Fitting an antibody to 7,8-dihydroneopterin aldolase

The chemical problem at this site was that exposed aromatic rings lay among long, flexible, charged side chains. A binder had to cover the rings without stranding the polar groups around them. The target was 7,8-dihydroneopterin aldolase from Bacteroidota, and the binder was an antibody Fv.

Target sequence: MENRITINDIRSYAFHGCMAEEEKTGAFFRTDVEMETDFRQAAENDDISGTVNYAAVYGIVQAEMKIRSRLIENVAYRIFVSIKKTFPQIKHLRIRVAKLNPPMDGNVGSAAVEIND

Starting design: VH: DVQLQESGPSLVKPSQTLSLTCSVTGDSKNIYLWSWIRKFPGNRLEYMGYVEVFGNTDYNPSLKSRISITRDTSKNQYYLDLNSVTTEDTATYYCANRNGDYWGQGTLVTVSA VL: DIVLTQSPATLSVTPGNSVSLSCRASQSIGSYLHWYQQKSHESPRLLIKFASELESGIPSRFSGSGSGTDFTLSINSVETEDFGMYFCQQLYEQLPTFGGGTKLEIK

The target presented Arg11, Ser12, Tyr13 and Phe28 on strands, Phe15 and Arg68 on loops, and Glu23, Lys24, Tyr58, Gln62 and Lys66 on helices. Here H: and L: mark the antibody's heavy and light chains, unprefixed residues belong to the target, and numbering is sequential along each chain, not by an antibody scheme. All structures and outcomes were computed predictions of the interface, not measurements. Each mutant was compared with the working design, the best found up to then.

Mutant 1 changed H:Tyr32 to His and L:Tyr32 to Met. The heavy-chain tyrosine had packed against Tyr13 and Phe28, while the light-chain one lay against Arg68 and hydrogen-bonded to Glu23. The pair was predicted to strengthen binding and entered the working design. Histidine kept its packing and added a hydrogen bond to Tyr13, which may have outweighed methionine's faint contact with Glu23, Lys24 and Arg68.

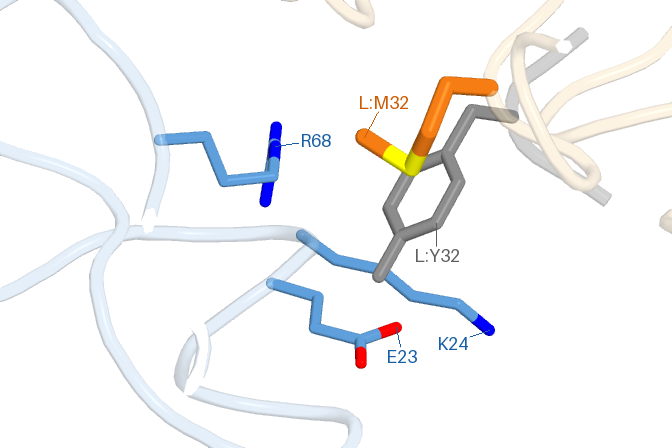
L:Tyr32 to Met near Glu23, Lys24 and Arg68, with the old side chain gray, the new one orange and target residues blue. Dashes in these pictures mark polar contacts in a single prediction; the text goes by what most predictions agree on, which may be fewer bonds.

Mutant 2 combined H:Phe54 to Trp with L:Met32 to Gln. The phenylalanine had covered Arg11, Ser12 and Phe28, and the methionine only grazed the target. This scored below the working design. Both replacements kept similar contacts, but H:Glu52 lost its hydrogen bond to the Tyr13 backbone, perhaps because the larger ring shifted their shared loop.

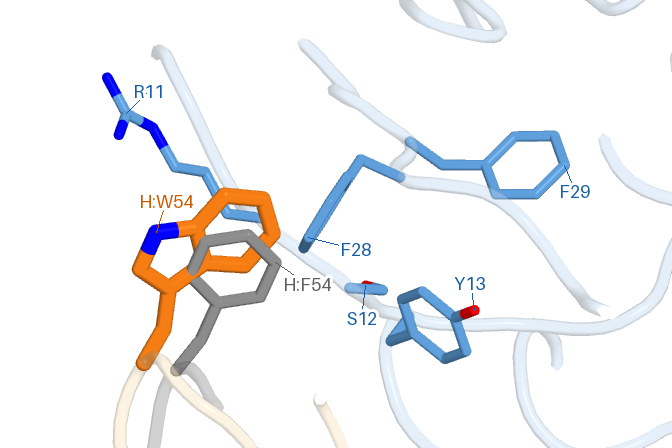
H:Phe54 to Trp beside Arg11, Ser12, Tyr13 and Phe28.

Mutant 3 took H:Glu52 to Arg and H:Asp58 to Arg. These acids had contacted Tyr13 and Lys66, respectively. It ranked far worse, and no reliable complex was predicted. Reversing both charges near Arg11 and Lys66 plausibly caused repulsion.

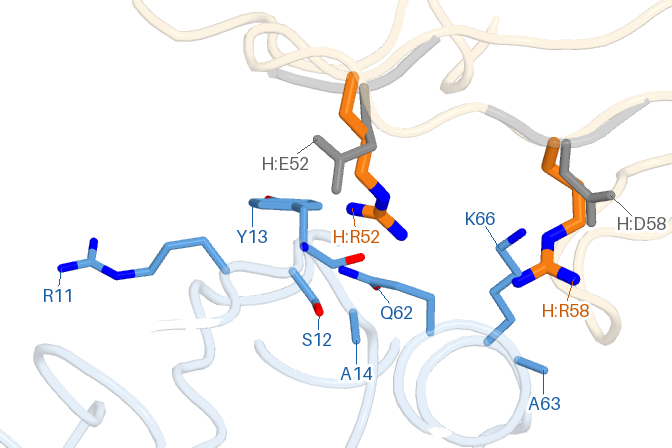
H:Glu52 to Arg and H:Asp58 to Arg, overlaid on the earlier pose near Arg11, Tyr13 and Lys66.

Mutant 4 paired H:Val53 to Ile with L:Gln94 to Pro. Valine had brushed Tyr13 and Phe28; glutamine had hydrogen-bonded to the Tyr13 backbone and rested on Phe15 and Lys66. Binding was predicted to weaken. Isoleucine packed against Phe28 and proline against Phe15 and Arg68, but L:Leu91 lost its backbone hydrogen bond to Arg68. Proline may have reshaped that light-chain loop.

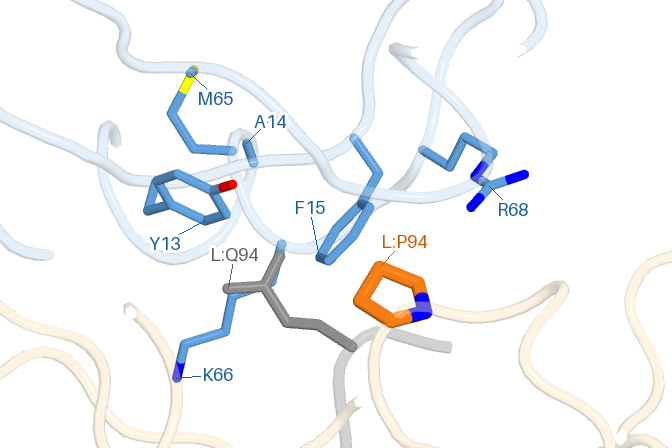
L:Gln94 to Pro near Tyr13, Phe15, Lys66 and Arg68.

Mutant 5 carried H:Phe54 to Val and L:Tyr92 to Arg. The first ring had covered Arg11, Ser12 and Phe28, and the tyrosine had held Arg68 through packing and a backbone hydrogen bond. The design scored far below the working one, with its placement uncertain. Lost aromatic surface or a positive charge facing Arg68 could have been responsible.

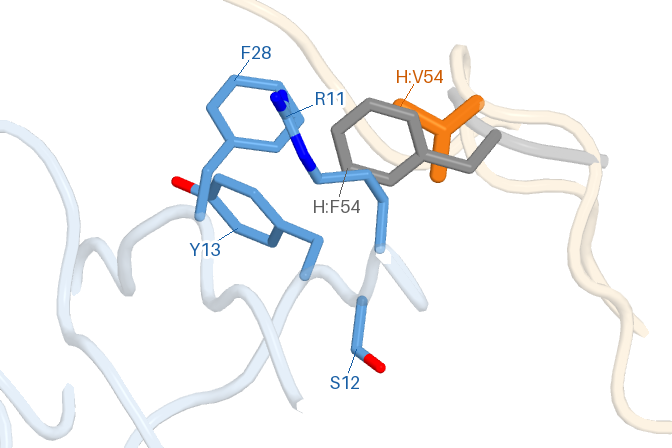
H:Phe54 to Val beside Arg11, Ser12, Tyr13 and Phe28.

Mutant 6 changed H:His32 to Phe and H:Asn56 to Ile. Histidine had hydrogen-bonded to Tyr13, and asparagine to Tyr58, Gln62 and the Arg11 backbone. It ranked worse. Phenylalanine packed against Tyr13 and Phe28, and isoleucine against Gln62, but the hydrogen bonds vanished, as did that of H:Glu52. The new packing apparently did not compensate in this combination.

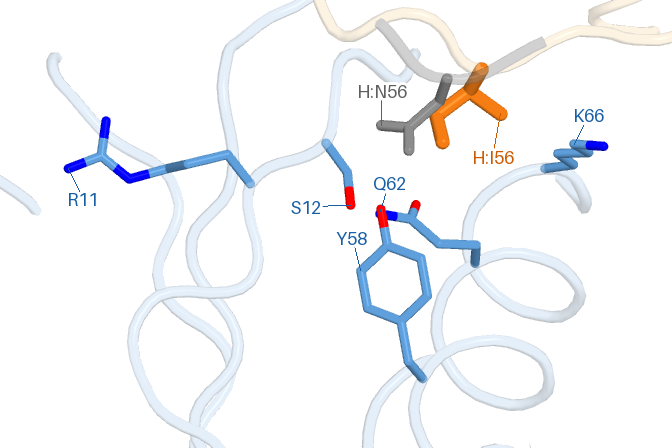
H:Asn56 to Ile near Arg11, Tyr58 and Gln62.

Mutant 7 joined H:Asn56 to Gln with H:Arg98 to Met. Asparagine had bonded to Arg11, Tyr58 and Gln62, while arginine lay against Phe15. The mutations were predicted to weaken binding greatly. No dependable structure emerged to explain why, though an arginine's attraction to an aromatic ring might have been missed.

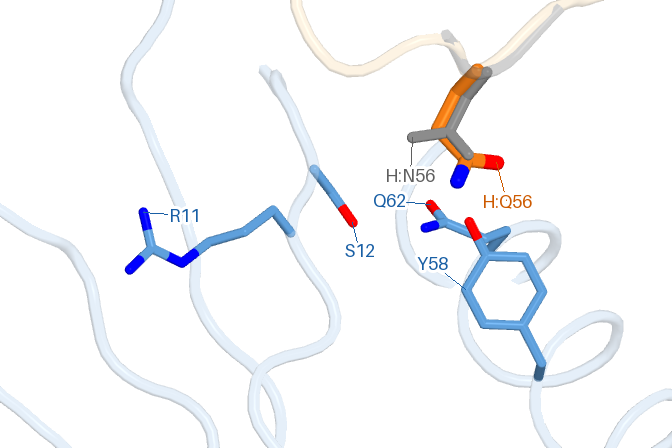
H:Asn56 to Gln, overlaid on the earlier pose near Arg11, Tyr58 and Gln62.

Mutant 8 took H:His32 to Pro and H:Glu52 to Asp. Both original residues had packed and hydrogen-bonded at Tyr13, with histidine also reaching Phe28. It ranked about level, and the working design stayed. Proline rested on Tyr13, aspartate hardly reached it, and H:Val53 now packed against Phe28, possibly offsetting the losses.

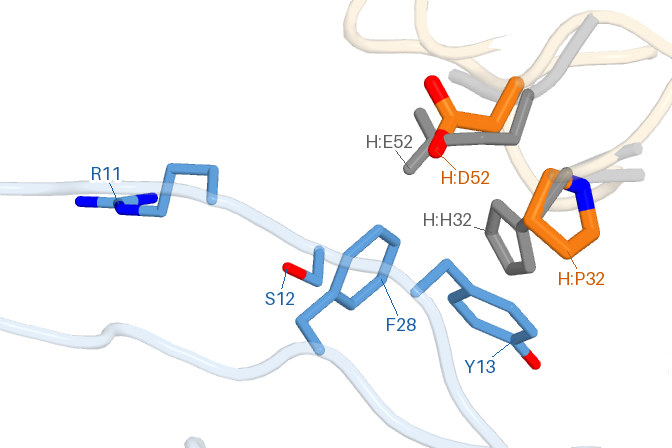
H:His32 to Pro and H:Glu52 to Asp around Tyr13 and Phe28.

Mutant 9 combined H:His32 to Gly with H:Glu52 to Asp, replacing the same partners of Tyr13. It scored far below the working design. Aspartate packed against Tyr13, but glycine scarcely touched it, and L:Leu91 and L:Tyr92 lost their backbone bonds to Arg68. Only glycine distinguished this from mutant 8, suggesting that H:32 needed some bulk or rigidity.

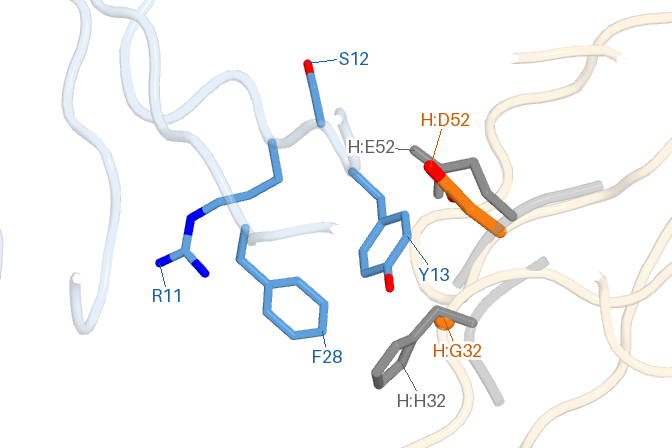
H:His32 to Gly and H:Glu52 to Asp around Tyr13 and Phe28.

Mutant 10 paired H:Asn56 to Gly with H:Arg98 to Phe, altering the contacts with Arg11, Tyr58 and Gln62 and with Phe15, respectively. It ranked far worse and had no trustworthy docking. As in mutant 7, the effects of the two positions could not be separated.

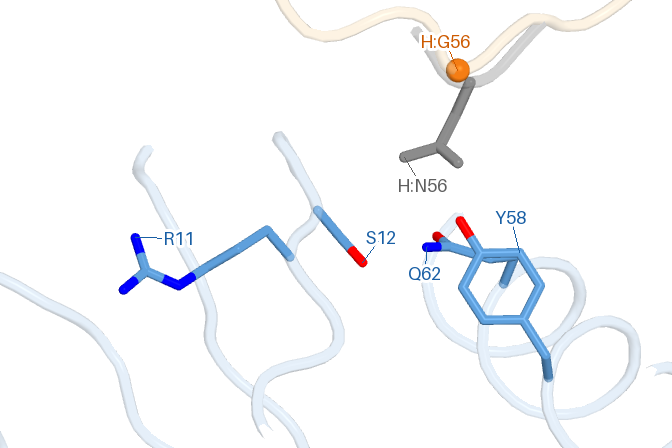
H:Asn56 to Gly, overlaid on the earlier pose near Arg11, Tyr58 and Gln62.

Mutant 11 carried H:Phe54 to Gln and L:Phe50 to Ile. The heavy-chain ring had covered Arg11, Ser12 and Phe28, and the light-chain ring had lain against Lys24. Predicted binding weakened sharply, leaving no reliable arrangement. Flat rings may have suited the long arginine and lysine side chains better than either replacement.

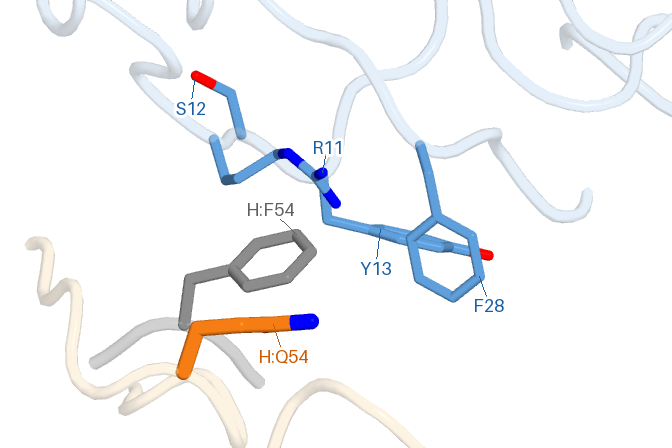
H:Phe54 to Gln, overlaid on the earlier pose near Arg11, Tyr13 and Phe28.

Mutant 12 changed H:Glu52 to Lys and H:Asp58 to Tyr, at the contacts with Tyr13 and Lys66. It scored far below the working design and could not be placed with confidence. Like mutant 3, it removed both acids and added positive charge, probably a poor match for this basic patch.

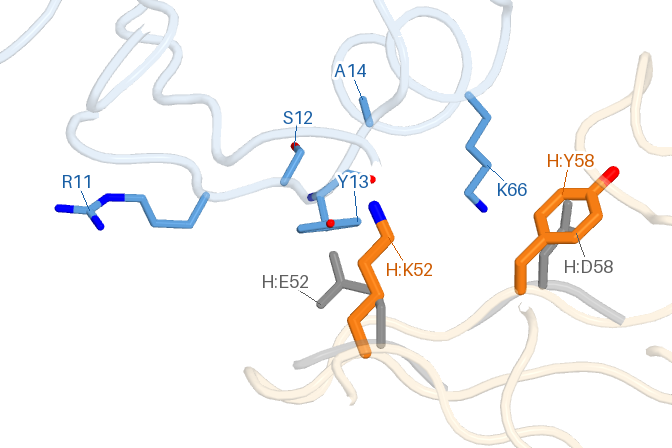
H:Glu52 to Lys and H:Asp58 to Tyr, overlaid on the earlier pose near Tyr13 and Lys66.

Mutant 13 took H:Leu33 to Ile and L:Gln94 to Met. Leucine had packed against Tyr13 and Phe15; glutamine had lain on Phe15 and Lys66 while bonding to the Tyr13 backbone. It ranked better, and both mutations were kept. The packing partners stayed the same and the hydrogen bond disappeared, so the contacts alone did not explain the gain. A better nonpolar fit around Phe15 was one possibility.

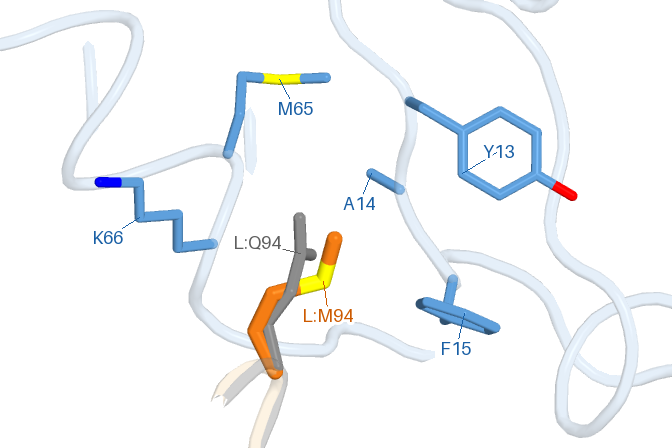
L:Gln94 to Met near Tyr13, Phe15 and Lys66.

Mutant 14 combined H:Tyr50 to Lys with L:Tyr92 to Phe. The first tyrosine had just brushed Lys66, and the second had packed and backbone-bonded at Arg68. The pair was predicted to weaken binding severely, with no credible complex. Lysine facing Lys66 may have been repelled, although the missing hydroxyl at L:92 could also have mattered.

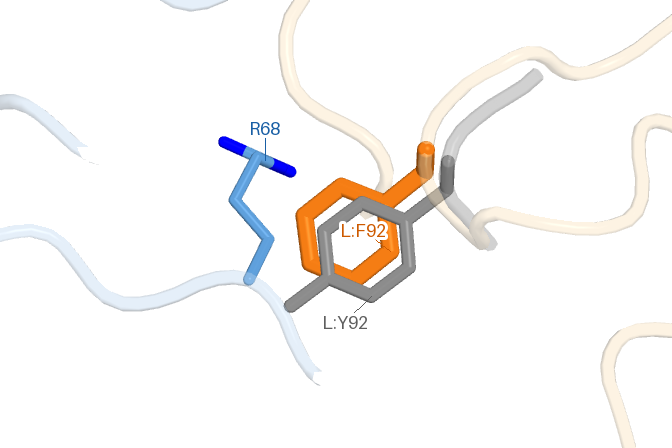
L:Tyr92 to Phe beside Arg68.

Mutant 15 paired L:Leu91 to Glu with L:Tyr92 to Trp. Both originals had hydrogen-bonded to Arg68 through their backbones, and tyrosine also packed against it. This ranked far worse. Those interactions survived, and the loss of H:Val53 packing against Tyr13 hardly explained so large a drop.

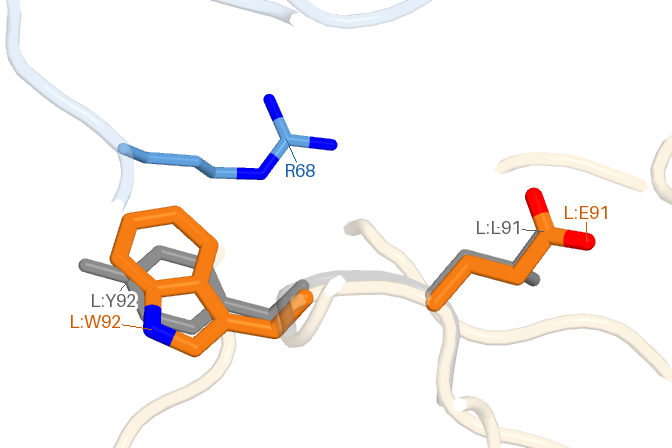
L:Leu91 to Glu and L:Tyr92 to Trp beside Arg68.

Mutant 16 carried H:Glu52 to Asp and H:Asn56 to Val. Glutamate had hydrogen-bonded to the Tyr13 backbone, and asparagine to Arg11, Tyr58 and Gln62. It scored above the working design and replaced it. Valine packed against Gln62 and aspartate only grazed Tyr13; the hydrogen bonds went, along with some packing by H:Ile33, H:Val53 and H:Asp58. The contacts offered no explanation, though burying polar groups costs energy and these bonds may not have repaid it.

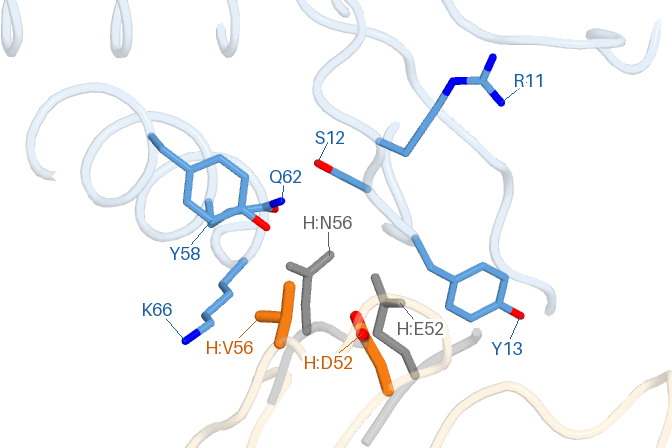
H:Glu52 to Asp and H:Asn56 to Val near Arg11, Tyr13, Tyr58 and Gln62.

Mutant 17 changed H:Thr57 to Lys and L:Glu55 to Gln. Threonine had bonded to Lys66 through its backbone, and glutamate had no lasting target contact. Predicted binding was essentially unchanged, and neither mutation was kept. The backbone bond persisted and glutamine stayed clear of the target, suggesting that these side chains mattered little.

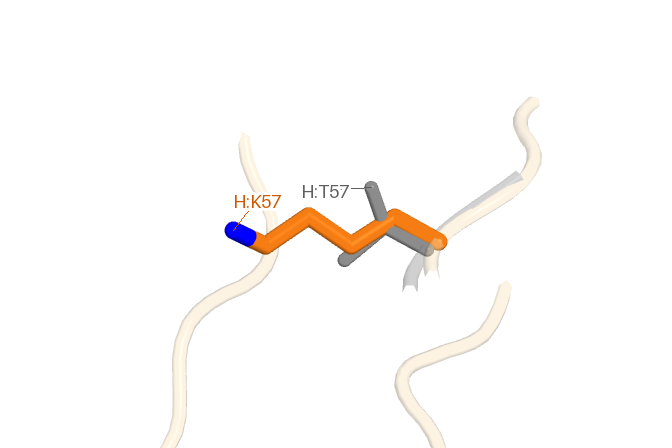
H:Thr57 to Lys, with no target residue near enough to be drawn.

Mutant 18 took H:Asp52 to Glu and H:Asp58 to Tyr. The aspartates had lightly touched Tyr13 and Lys66, respectively. It ranked far worse, without a dependable bound position. Since earlier designs had accommodated glutamate, losing the acid near Lys66 was the likelier cause, though glutamate might have fitted badly alongside H:Val56.

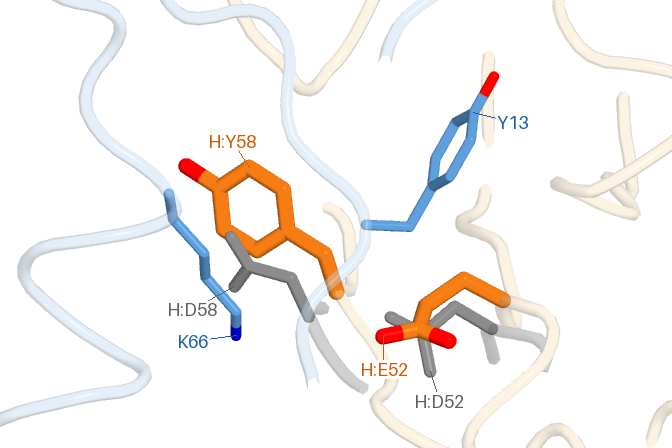
H:Asp52 to Glu and H:Asp58 to Tyr near Tyr13 and Lys66.

The best design was mutant 16, which ranked far better than the start and had a confidently predicted interface. It carried H:Tyr32 to His, H:Leu33 to Ile, H:Glu52 to Asp, H:Asn56 to Val, L:Tyr32 to Met and L:Gln94 to Met.

Final design: VH: DVQLQESGPSLVKPSQTLSLTCSVTGDSKNIHIWSWIRKFPGNRLEYMGYVDVFGVTDYNPSLKSRISITRDTSKNQYYLDLNSVTTEDTATYYCANRNGDYWGQGTLVTVSA VL: DIVLTQSPATLSVTPGNSVSLSCRASQSIGSMLHWYQQKSHESPRLLIKFASELESGIPSRFSGSGSGTDFTLSINSVETEDFGMYFCQQLYEMLPTFGGGTKLEIK

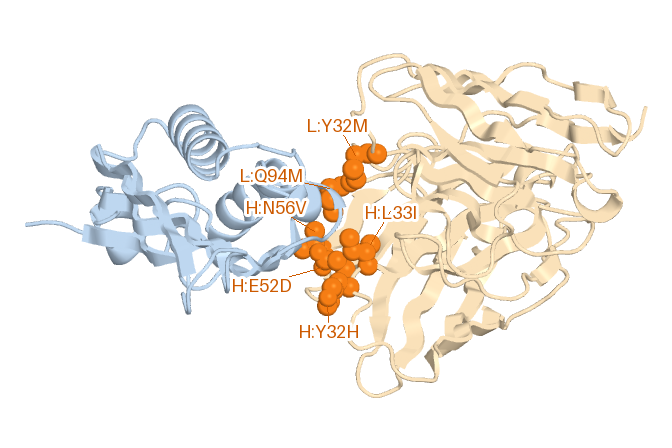
The final complex, with the target pale blue, the binder pale orange and side chains that differ from the start as orange spheres.

What did this target want? Mutations came in pairs, so most single-position preferences remained inferences. The predictions favored close packing around Tyr13 and Phe28, supplied by a histidine at H:32 and a phenylalanine at H:54, with a branched aliphatic residue at H:33 on Tyr13. They favored methionine at L:94 against Phe15 and Lys66, methionine at L:32 against Glu23, and a compact valine at H:56 against Gln62, alongside aspartate at H:52. Lys24 was held by the ring of L:Phe50 and a salt bridge from L:Glu53. Backbone hydrogen bonds tied H:Thr57 to Lys66, and L:Leu91 and L:Tyr92 to Arg68.

The predictions also favored keeping acids at H:52 and H:58, and keeping H:Arg98 despite its like charge near Arg68. They disfavored glycine at H:32, proline at L:94, replacing H:Phe54 or L:Tyr92, and new positive side chains facing the target's basic residues. Side-chain hydrogen bonds, by contrast, could be given up in designs that ranked better.